The target is the ribosomal protein S18 acetylase RimI-like enzyme.

Target sequence: MRLGDAPRLAEVHVQAWRETYVGMLSDEFLAALRVEDRLAMWSSATPEGMARHWVVEDDGVIVGFAGLNRPAPGAAVELWGLYLLKSHQKLGLGGELLRTALGDRPASLWVAEENANAIAFYQHQGFALEGTRELVADWENLAELRMVR

Starting minibinder: SNFLKNKEKYKFKNPEIQRLFNLFFDQMRLAFEELMRIIKDEEEKEEKEEKLEEYFKELIEELKKTSDPEEAERLMEEFMEEIQKMSREVMNSP

Co-folded model of the target and the binder:
Amino acid sequence: MRLGDAPRLAEVHVQAWRETYVGMLSDEFLAALRVEDRLAMWSSATPEGMARHWVVEDDGVIVGFAGLNRPAPGAAVELWGLYLLKSHQKLGLGGELLRTALGDRPASLWVAEENANAIAFYQHQGFALEGTRELVADWENLAELRMVR
Amino acid sequence: SNFLKNKEKYKFKNPEIQRLFNLFFDQMRLAFEELMRIIKDEEEKEEKEEKLEEYFKELIEELKKTSDPEEAERLMEEFMEEIQKMSREVMNSP
């Protein structure tokens, strides 16, 4: 990731959310998402933060990304997000992106309980449901499940 | 943040707990600074800072009560997990 990627990452982020969470979050919530808000977030990245994020390009155009949260002492690394535009799914890019970001390291993530495809993808990548469930109040109480590898 | 500025303000009698605290303190500060950078709304920054400051005060009280370094480490890991949770939610929230 480079800082100049922030505008395109903001677009991909919003589009990937709208594609992923249709039927899980309200249409009103998804319509209210703003590229400008994601641009502010991506533009705030430090060099260390940028080093924890990877992008997937098709002909020089970003079509997906993965990001790691800041590590904590003694804790496994956390994947905070992995997103691909629908047009670029089912091509093995998700597995490649995950391998590039994590290698074989132990890791944790949270995935929407209703996102069966994502859960199956992470299980294929060696993750298992850990047993913790949380509701995310800011996301219309979307239920998330913790997975670990 | 004022509560994560000076780790020398926080002293513990158990040397192993002091060593673990000094290690975690720097990571807490870095994680907090990164969280504040990604929040655009000043009211949200103040709200999250206040919640984390209250949690940190409770953490300090618990660290003074325990003599078990493993319990101390768990308590500090839980605080770090709260910052990570806030960061994760901000990165995906409007």
């Amino acid at each position: 990731m480079r800082l100049g990627d922030a505008p395109r990452l903001a677009e991909v982020h919003v589009q990937a959310w709208r594609e992923t969470y249709v039927g899980m979050l309200s249409d009103e919530f998804l319509a209210a998402l703003r590229v400008e808000d994601r641009l502010a977030m991506w533009s705030s990245a430090t060099p260390e933060g940028m080093a924890r994020h990877w992008v997937v390009e098709d002909d020089g155009v970003i079509v997906g990304f993965a990001g790691l949260n800041r590590p904590a002492p003694g804790a496994a690394v956390e994947l905070w997000g992995l997103y691909l535009l629908k047009s670029h799914q089912k091509l093995g890019l998700g597995g490649e992106l995950l391998r590039t970001a994590l290698g074989d390291r132990p890791a944790s993530l949270w995935v929407a309980e209703e996102n069966a495809n994502a859960i199956a993808f992470y299980q294929h990548q060696g993750f298992a449901l850990e047993g913790t469930r949380e509701l995310v109040a800011d996301w219309e109480n979307l239920a998330e499940l913790r997975m670990v590898r | 943040s004022n509560f994560l500025k000076n780790k020398e303000k926080y002293k513990f009698k158990n040397p192993e707990i002091q060593r673990l605290f000094n290690l975690f303190f720097d990571q807490m500060r870095l994680a907090f600074e990164e969280l504040m950078r990604i929040i655009k709304d000043e009211e949200e920054k103040e709200e999250k800072e206040e919640k984390l400051e209250e949690y940190f005060k409770e953490l300090i009280e618990e660290l003074k009560k325990t003599s078990d370094p493993e319990e101390a480490e768990r308590l500090m890991e839980e605080f770090m997990e709260e910052i990570q949770k806030m960061s994760r939610e901000v990165m995906n929230s409007p």

All structures and binding effects described here are computed predictions, not measurements.

Trial 1. In the starting binder, Q27 rests on target P73, M80 on target A72, and P94 on target F29 and L33, while N92 hydrogen-bonds to target W17 and lies against W80 and W139. What does Q27I+M80Y+N92I+P94L do?

Result: The combination is computed to be strongly unfavorable, so the starting design remains the reference, the design to beat. The variant cannot be placed reliably on the target, and no single mutation can be blamed.

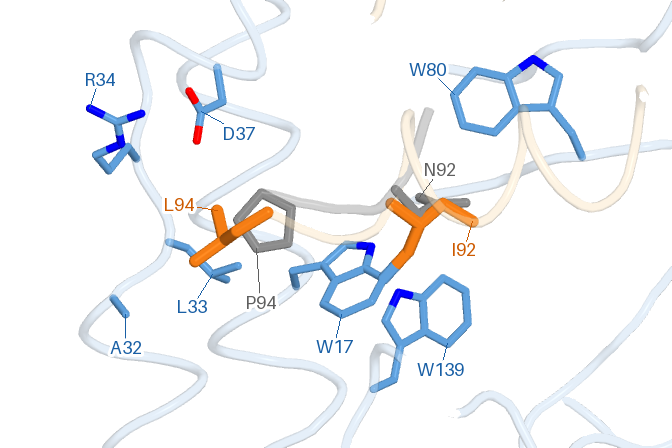
Binder N92I and P94L near target W17, L33, W80 and W139, with old side chains gray, new ones orange and target residues blue. Only one of the repeated predictions is pictured each time, with dashes for its possible hydrogen bonds; the description keeps to bonds found in a majority of the models.

Trial 2. Binder F24 and Q27 lean on target P73, and L23 has no lasting contact. Binder M91 touches target M41 and W80, its backbone bonding to target R38. How does L23T+F24S+Q27R+M91F fare?

Result: It is computed to be highly unfavorable and is dropped, with no dependable binding mode. Small, polar serine may cover target P73 poorly, but that effect is not isolated.

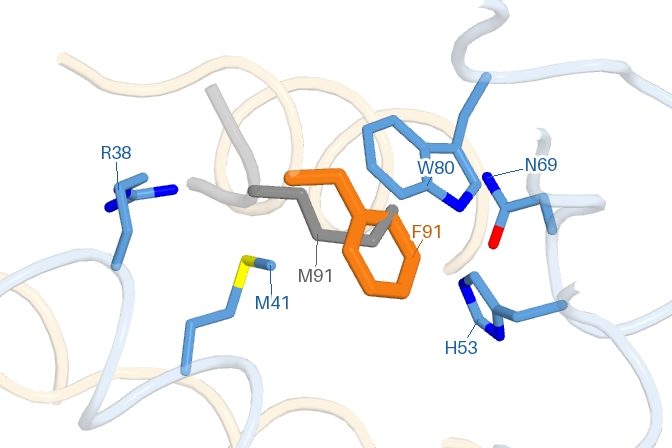
Binder M91F among target R38, M41, H53 and W80.

Trial 3. Binder A31 grazes target R70, and E89 grazes target V136 and W139. Binder F24 sits on target P73, and N92 among the target's tryptophans. What follows from F24I+A31L+E89H+N92I?

Result: The reference stays, as this set is computed to be very unfavorable. Its placement is too uncertain for contacts to explain why.

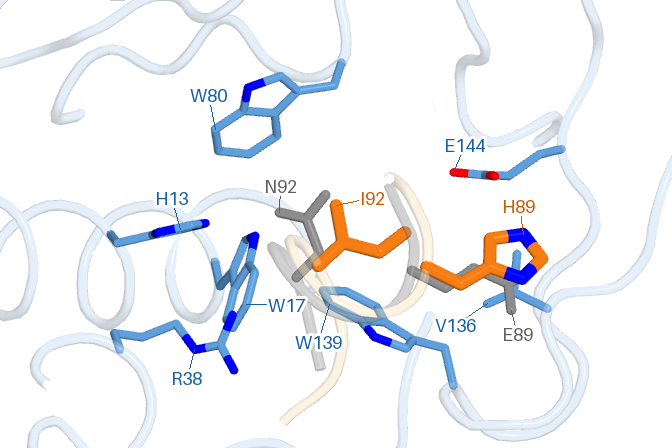
Binder N92I and E89H with target W17, W80, V136 and W139.

Trial 4. Binder E34 forms salt bridges with target R52 and R70. Near the binder's tail, E89 brushes target V136, N92 bonds to target W17, and P94 meets target F29 and L33. What about E34S+E89D+N92S+P94M?

Result: These mutations are computed to be strongly unfavorable and are discarded. No trustworthy complex emerges. Serine cannot form the salt bridges, one possible cause among several.

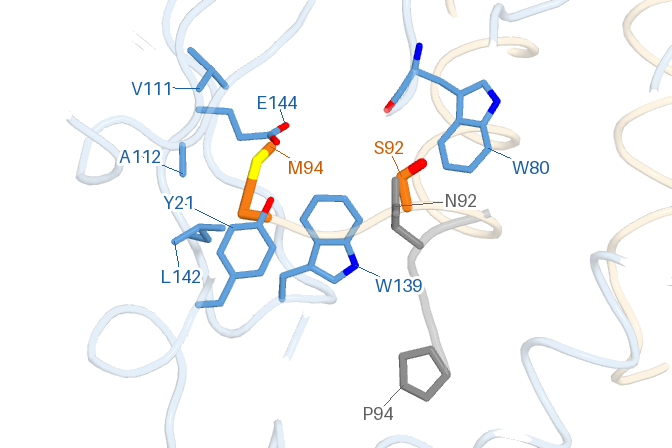
Binder P94M and N92S, overlaid on the reference pose, near target Y21, W80 and W139.

Trial 5. Binder E34 pairs with target R52 and R70. What happens when E34D shortens it?

Result: The change is computed to be about neutral, and the reference keeps E34. Aspartate makes both salt bridges, suggesting that charge matters more here than exact length.

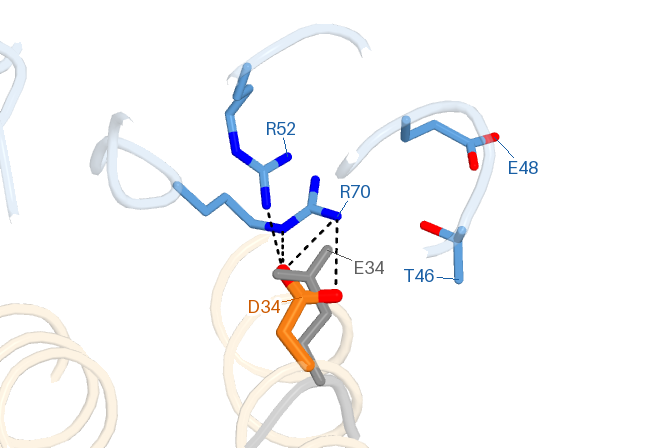
Binder E34D beside target E48, R52 and R70.

Trial 6. Binder K40, in a loop, forms a salt bridge with target D37, while binder E77, in helix 3, skims target P73 and G74. How does K40Q+E77R compare?

Result: The pair is computed to be favorable and becomes the reference. Binder Q40 gives up the salt bridge and settles against target A40. Binder R77 hydrogen-bonds to the backbone of target P73 and touches G74. Arginine can donate a bond to a backbone carbonyl, as glutamate cannot, which may help, though either mutation could supply the gain.

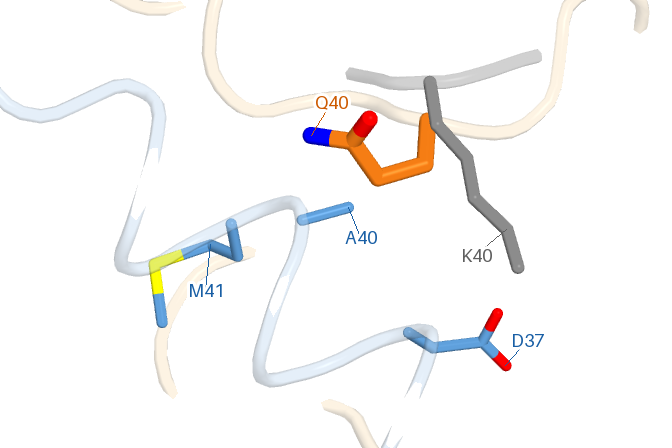
Binder K40Q next to target D37, A40 and M41.

Trial 7. Binder N92 now nestles among target W17, W80, Y83 and W139, hydrogen-bonding to all but W139. What does N92W do?

Result: Tryptophan is computed to be unfavorable, so N92 stays. The new residue contacts target W80, W110, V136, W139 and E144, with hydrogen bonds to W80 and W139, but leaves W17 and Y83. Elsewhere, binder Q27 and L30 gain contact with target R70, while binder K85 loses its salt bridge to target E134 and binder R88 leaves target W80. The bulky ring may shift the binder at a cost its added packing does not repay.

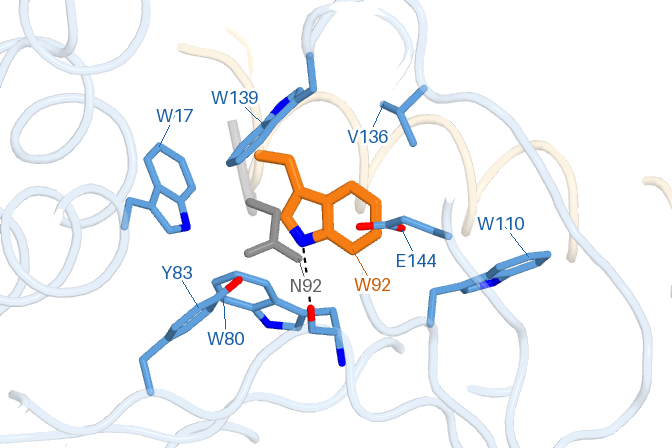
Binder N92W among target W17, W80, Y83, W110 and W139.

Trial 8. Binder M91, near the end of helix 3, lies on target W80, and its backbone bonds to target H13 and R38. What is the effect of M91Y?

Result: This mutation is computed to be favorable and joins the reference. Y91 keeps the backbone bond to target R38, though not H13, and fits against target M41, H53 and W80. The ring probably fills this pocket more fully than methionine. The binder's tail gains contacts with target D138 and W139, while binder R77, K85 and R88 lose links to target P73, E134 and W80, respectively.

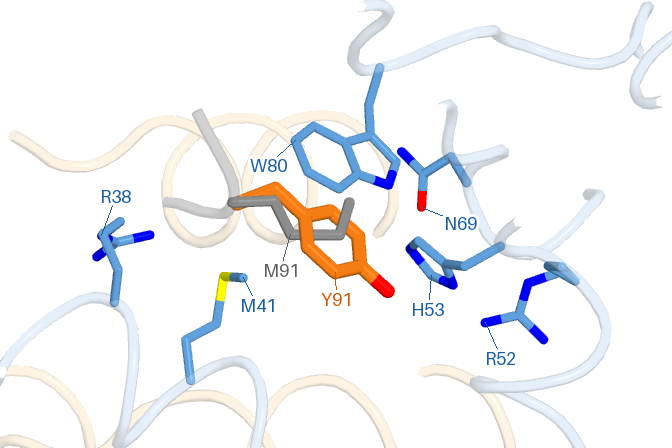
Binder M91Y with target R38, M41, H53 and W80.

Trial 9. Binder M80, in helix 3, rests on target loop residues A72 and P73. How does M80F fare?

Result: It is computed to make little difference and is not adopted. The ring spreads over target R70, P71, A72 and P73, while binder E34 stops packing against R70. The gain and loss may cancel.

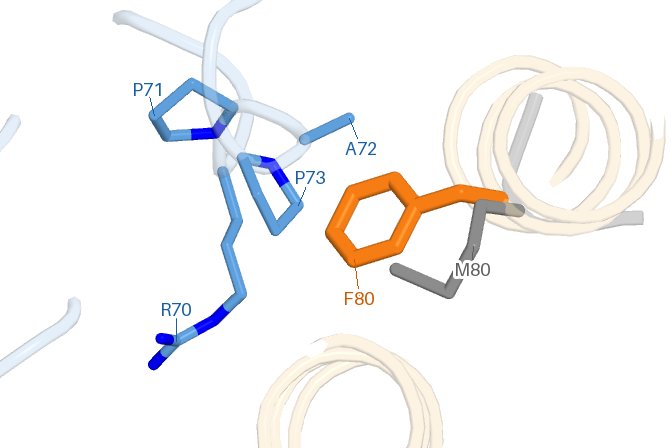
Binder M80F against target R70, P71, A72 and P73.

Trial 10. Binder E34 bridges target R52 and R70, and binder Q40 touches target A40 and bonds to its backbone. What comes of E34Y+Q40I?

Result: The reference holds, because the pair is computed to be unfavorable. Y34 lies on target T46 and G49 without the salt bridges, and I40 touches target A40 without the hydrogen bond. Binder N92 also loses its bond to target W80. Packing seems a poor substitute for these polar contacts, though each mutation's share is unknown.

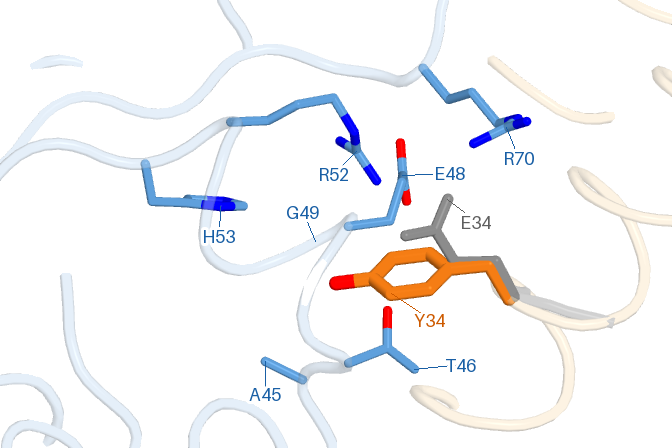
Binder E34Y near target T46, G49, R52 and R70.

Trial 11. Binder E34 pairs with the same target arginines, and binder N92 hydrogen-bonds to target W80 and W139. What does E34L+N92D do?

Result: Together they are computed to be highly unfavorable and are set aside. The bound arrangement is unresolved. Removing an acid from beside arginines and placing one among tryptophans could each be costly.

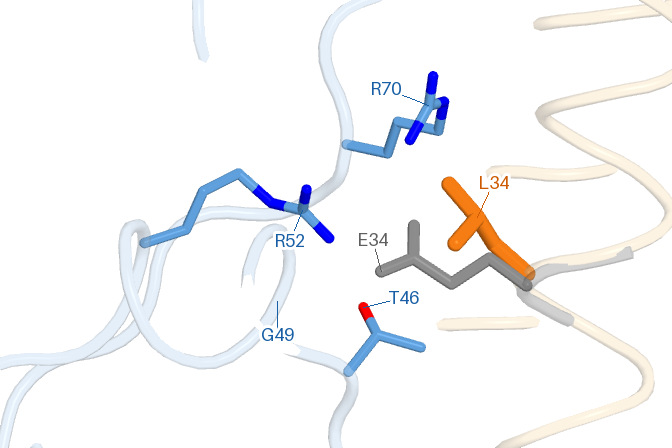
Binder E34L, overlaid on the reference pose, with target T46, R52 and R70.

Trial 12. Binder L30 grazes target R70, and Q40 bonds to target A40. Binder R88 pairs with target E78 and lies on W110, while binder Y91 sits against target M41, H53 and W80. How does L30K+Q40H+R88Y+Y91F compare?

Result: The set is computed to be unfavorable by a wide margin, leaving the reference unchanged. K30 hardly reaches target E48 and R70, and H40 bonds to target D37. Y88 lies against target W80, W110 and W139 and bonds to E144, but the E78 salt bridge is gone. F91 misses target H53. At target P73, binder R77 regains its bond and binder Q27 loses contact. The lost E78 and H53 contacts are plausible causes, neither tested alone.

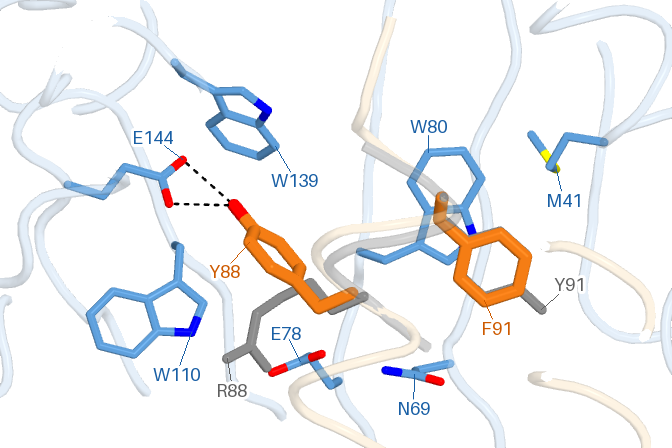
Binder Y91F and R88Y among target M41, E78, W80, W110 and E144.

Trial 13. Binder R77 only brushes target P73 and G74, while binder Y91 occupies the pocket of target M41, H53 and W80. What about R77E+Y91D?

Result: This pair is computed to be very unfavorable and is not kept. No reliable complex is predicted. A short, charged aspartate probably suits the largely nonpolar pocket badly, although R77E may contribute.

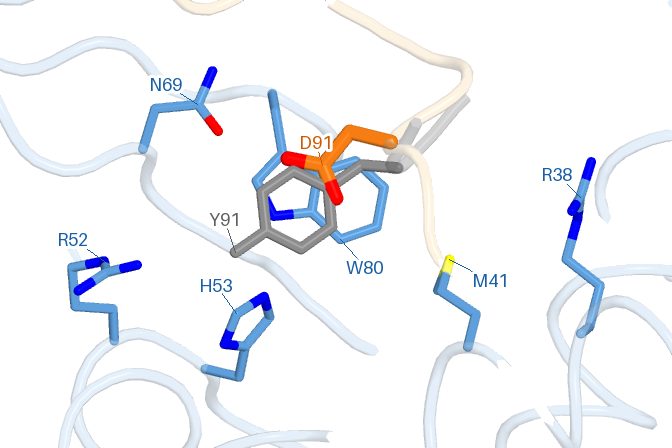
Binder Y91D with target R38, M41, H53 and W80.

Trial 14. Binder F24 and M80 lie on target P73, with M80 also on A72. Binder R37 bonds to the backbone of target S44 and touches T46, and binder S87 skims target N69. What follows from F24Y+R37K+M80F+S87T?

Result: The combination is computed to be favorable, and all four mutations enter the reference. Y24 stays on target P73, K37 keeps target T46 but not the S44 bond, F80 covers target R70, P71 and A72, and T87 presses on target N69. Binder L23 and I38 now reach target P73 and S44, respectively. Meanwhile, binder E34 stops packing on target R70 and nears the like-charged target E48, and binder N92 loses its bond to target W80. Broader packing may explain the gain, but no single mutation earns the credit, and M80F alone is about neutral.

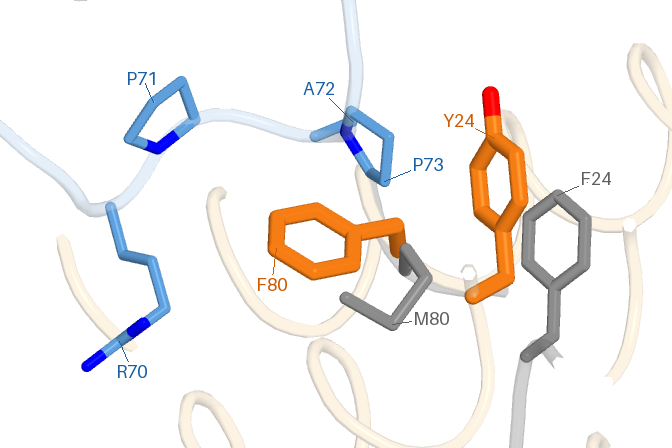
Binder M80F and F24Y along target R70, P71, A72 and P73.

Trial 15. Binder T87 contacts target N69, and the binder's terminal P94 rests on target F29, D138 and W139. How does T87Y+P94L fare?

Result: It is computed to be strongly unfavorable, so T87 and P94 remain. With no credible placement to inspect, crowding by tyrosine and the loss of proline's rigidity are only guesses.

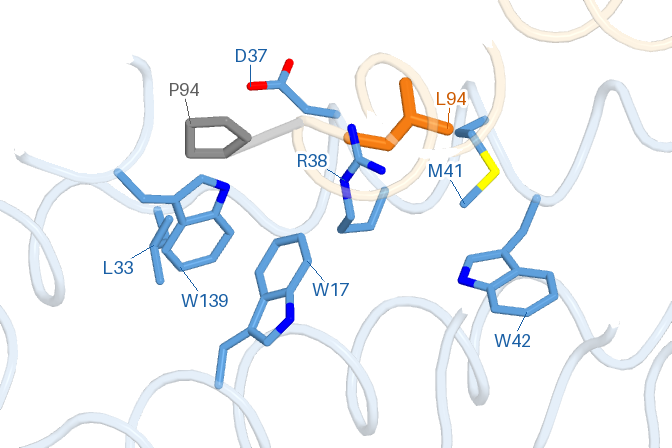
Binder P94L, overlaid on the reference pose, near target W17, L33, R38 and W139.

Trial 16. Binder E34 lies near the negative target E48 while forming salt bridges with target R52 and R70. What does E34V do?

Result: On its own, valine is computed to be highly unfavorable, and the reference stands. The binder no longer finds a dependable position. The salt bridges probably outweigh any repulsion from target E48, consistent with aspartate being tolerated here.

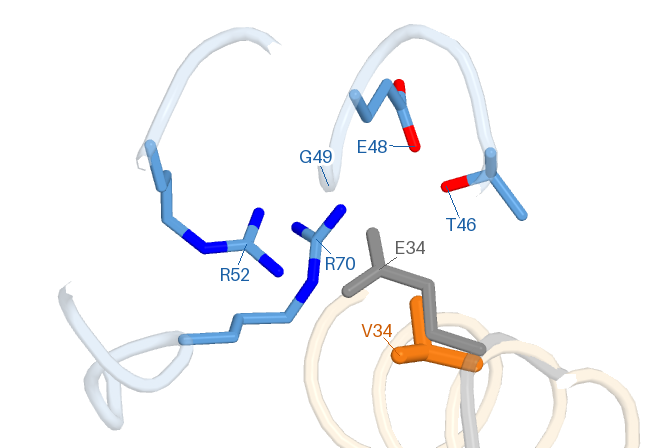
Binder E34V, overlaid on the reference pose, beside target E48, R52 and R70.

The best design overall is that of trial 14. It carries F24Y+R37K+K40Q+E77R+M80F+S87T+M91Y and is computed to be far more favorable than the start.

Final sequence: SNFLKNKEKYKFKNPEIQRLFNLYFDQMRLAFEELMKIIQDEEEKEEKEEKLEEYFKELIEELKKTSDPEEAERLMREFFEEIQKMTREVYNSP

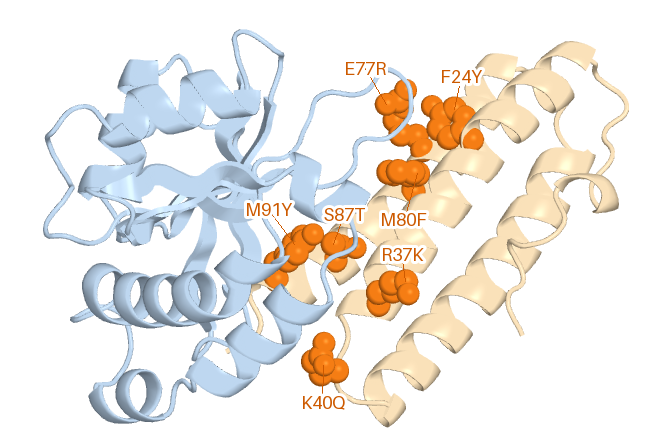
The whole final complex, with the target pale blue, the binder pale orange and side chains that differ from the start as orange spheres.

Against this target, the predictions most clearly favor two features, both supported by single mutations. One is an acid, glutamate or aspartate, at binder position 34 to pair with target R52 and R70. The other is tyrosine at binder position 91 to fill the pocket of target M41, H53 and W80.

Other preferences are less certain, resting on combined mutations or modelled contacts. Binder L23, Y24, Q27, R77 and F80 cover the target loop from R70 to A75, and binder Q84 and T87 meet target N69. Binder Q40 offers hydrogen bonds to target A40 and S44, and binder R88 a positive charge to target E78. The binder's tail holds target R38 through its backbone, with compact N92 and P94 beside target W139.

The predictions argue against removing the charge at binder position 34 or placing tryptophan at 92. More tentatively, they disfavor an acid at 91, tyrosine at 87 or 88, and replacing the terminal proline.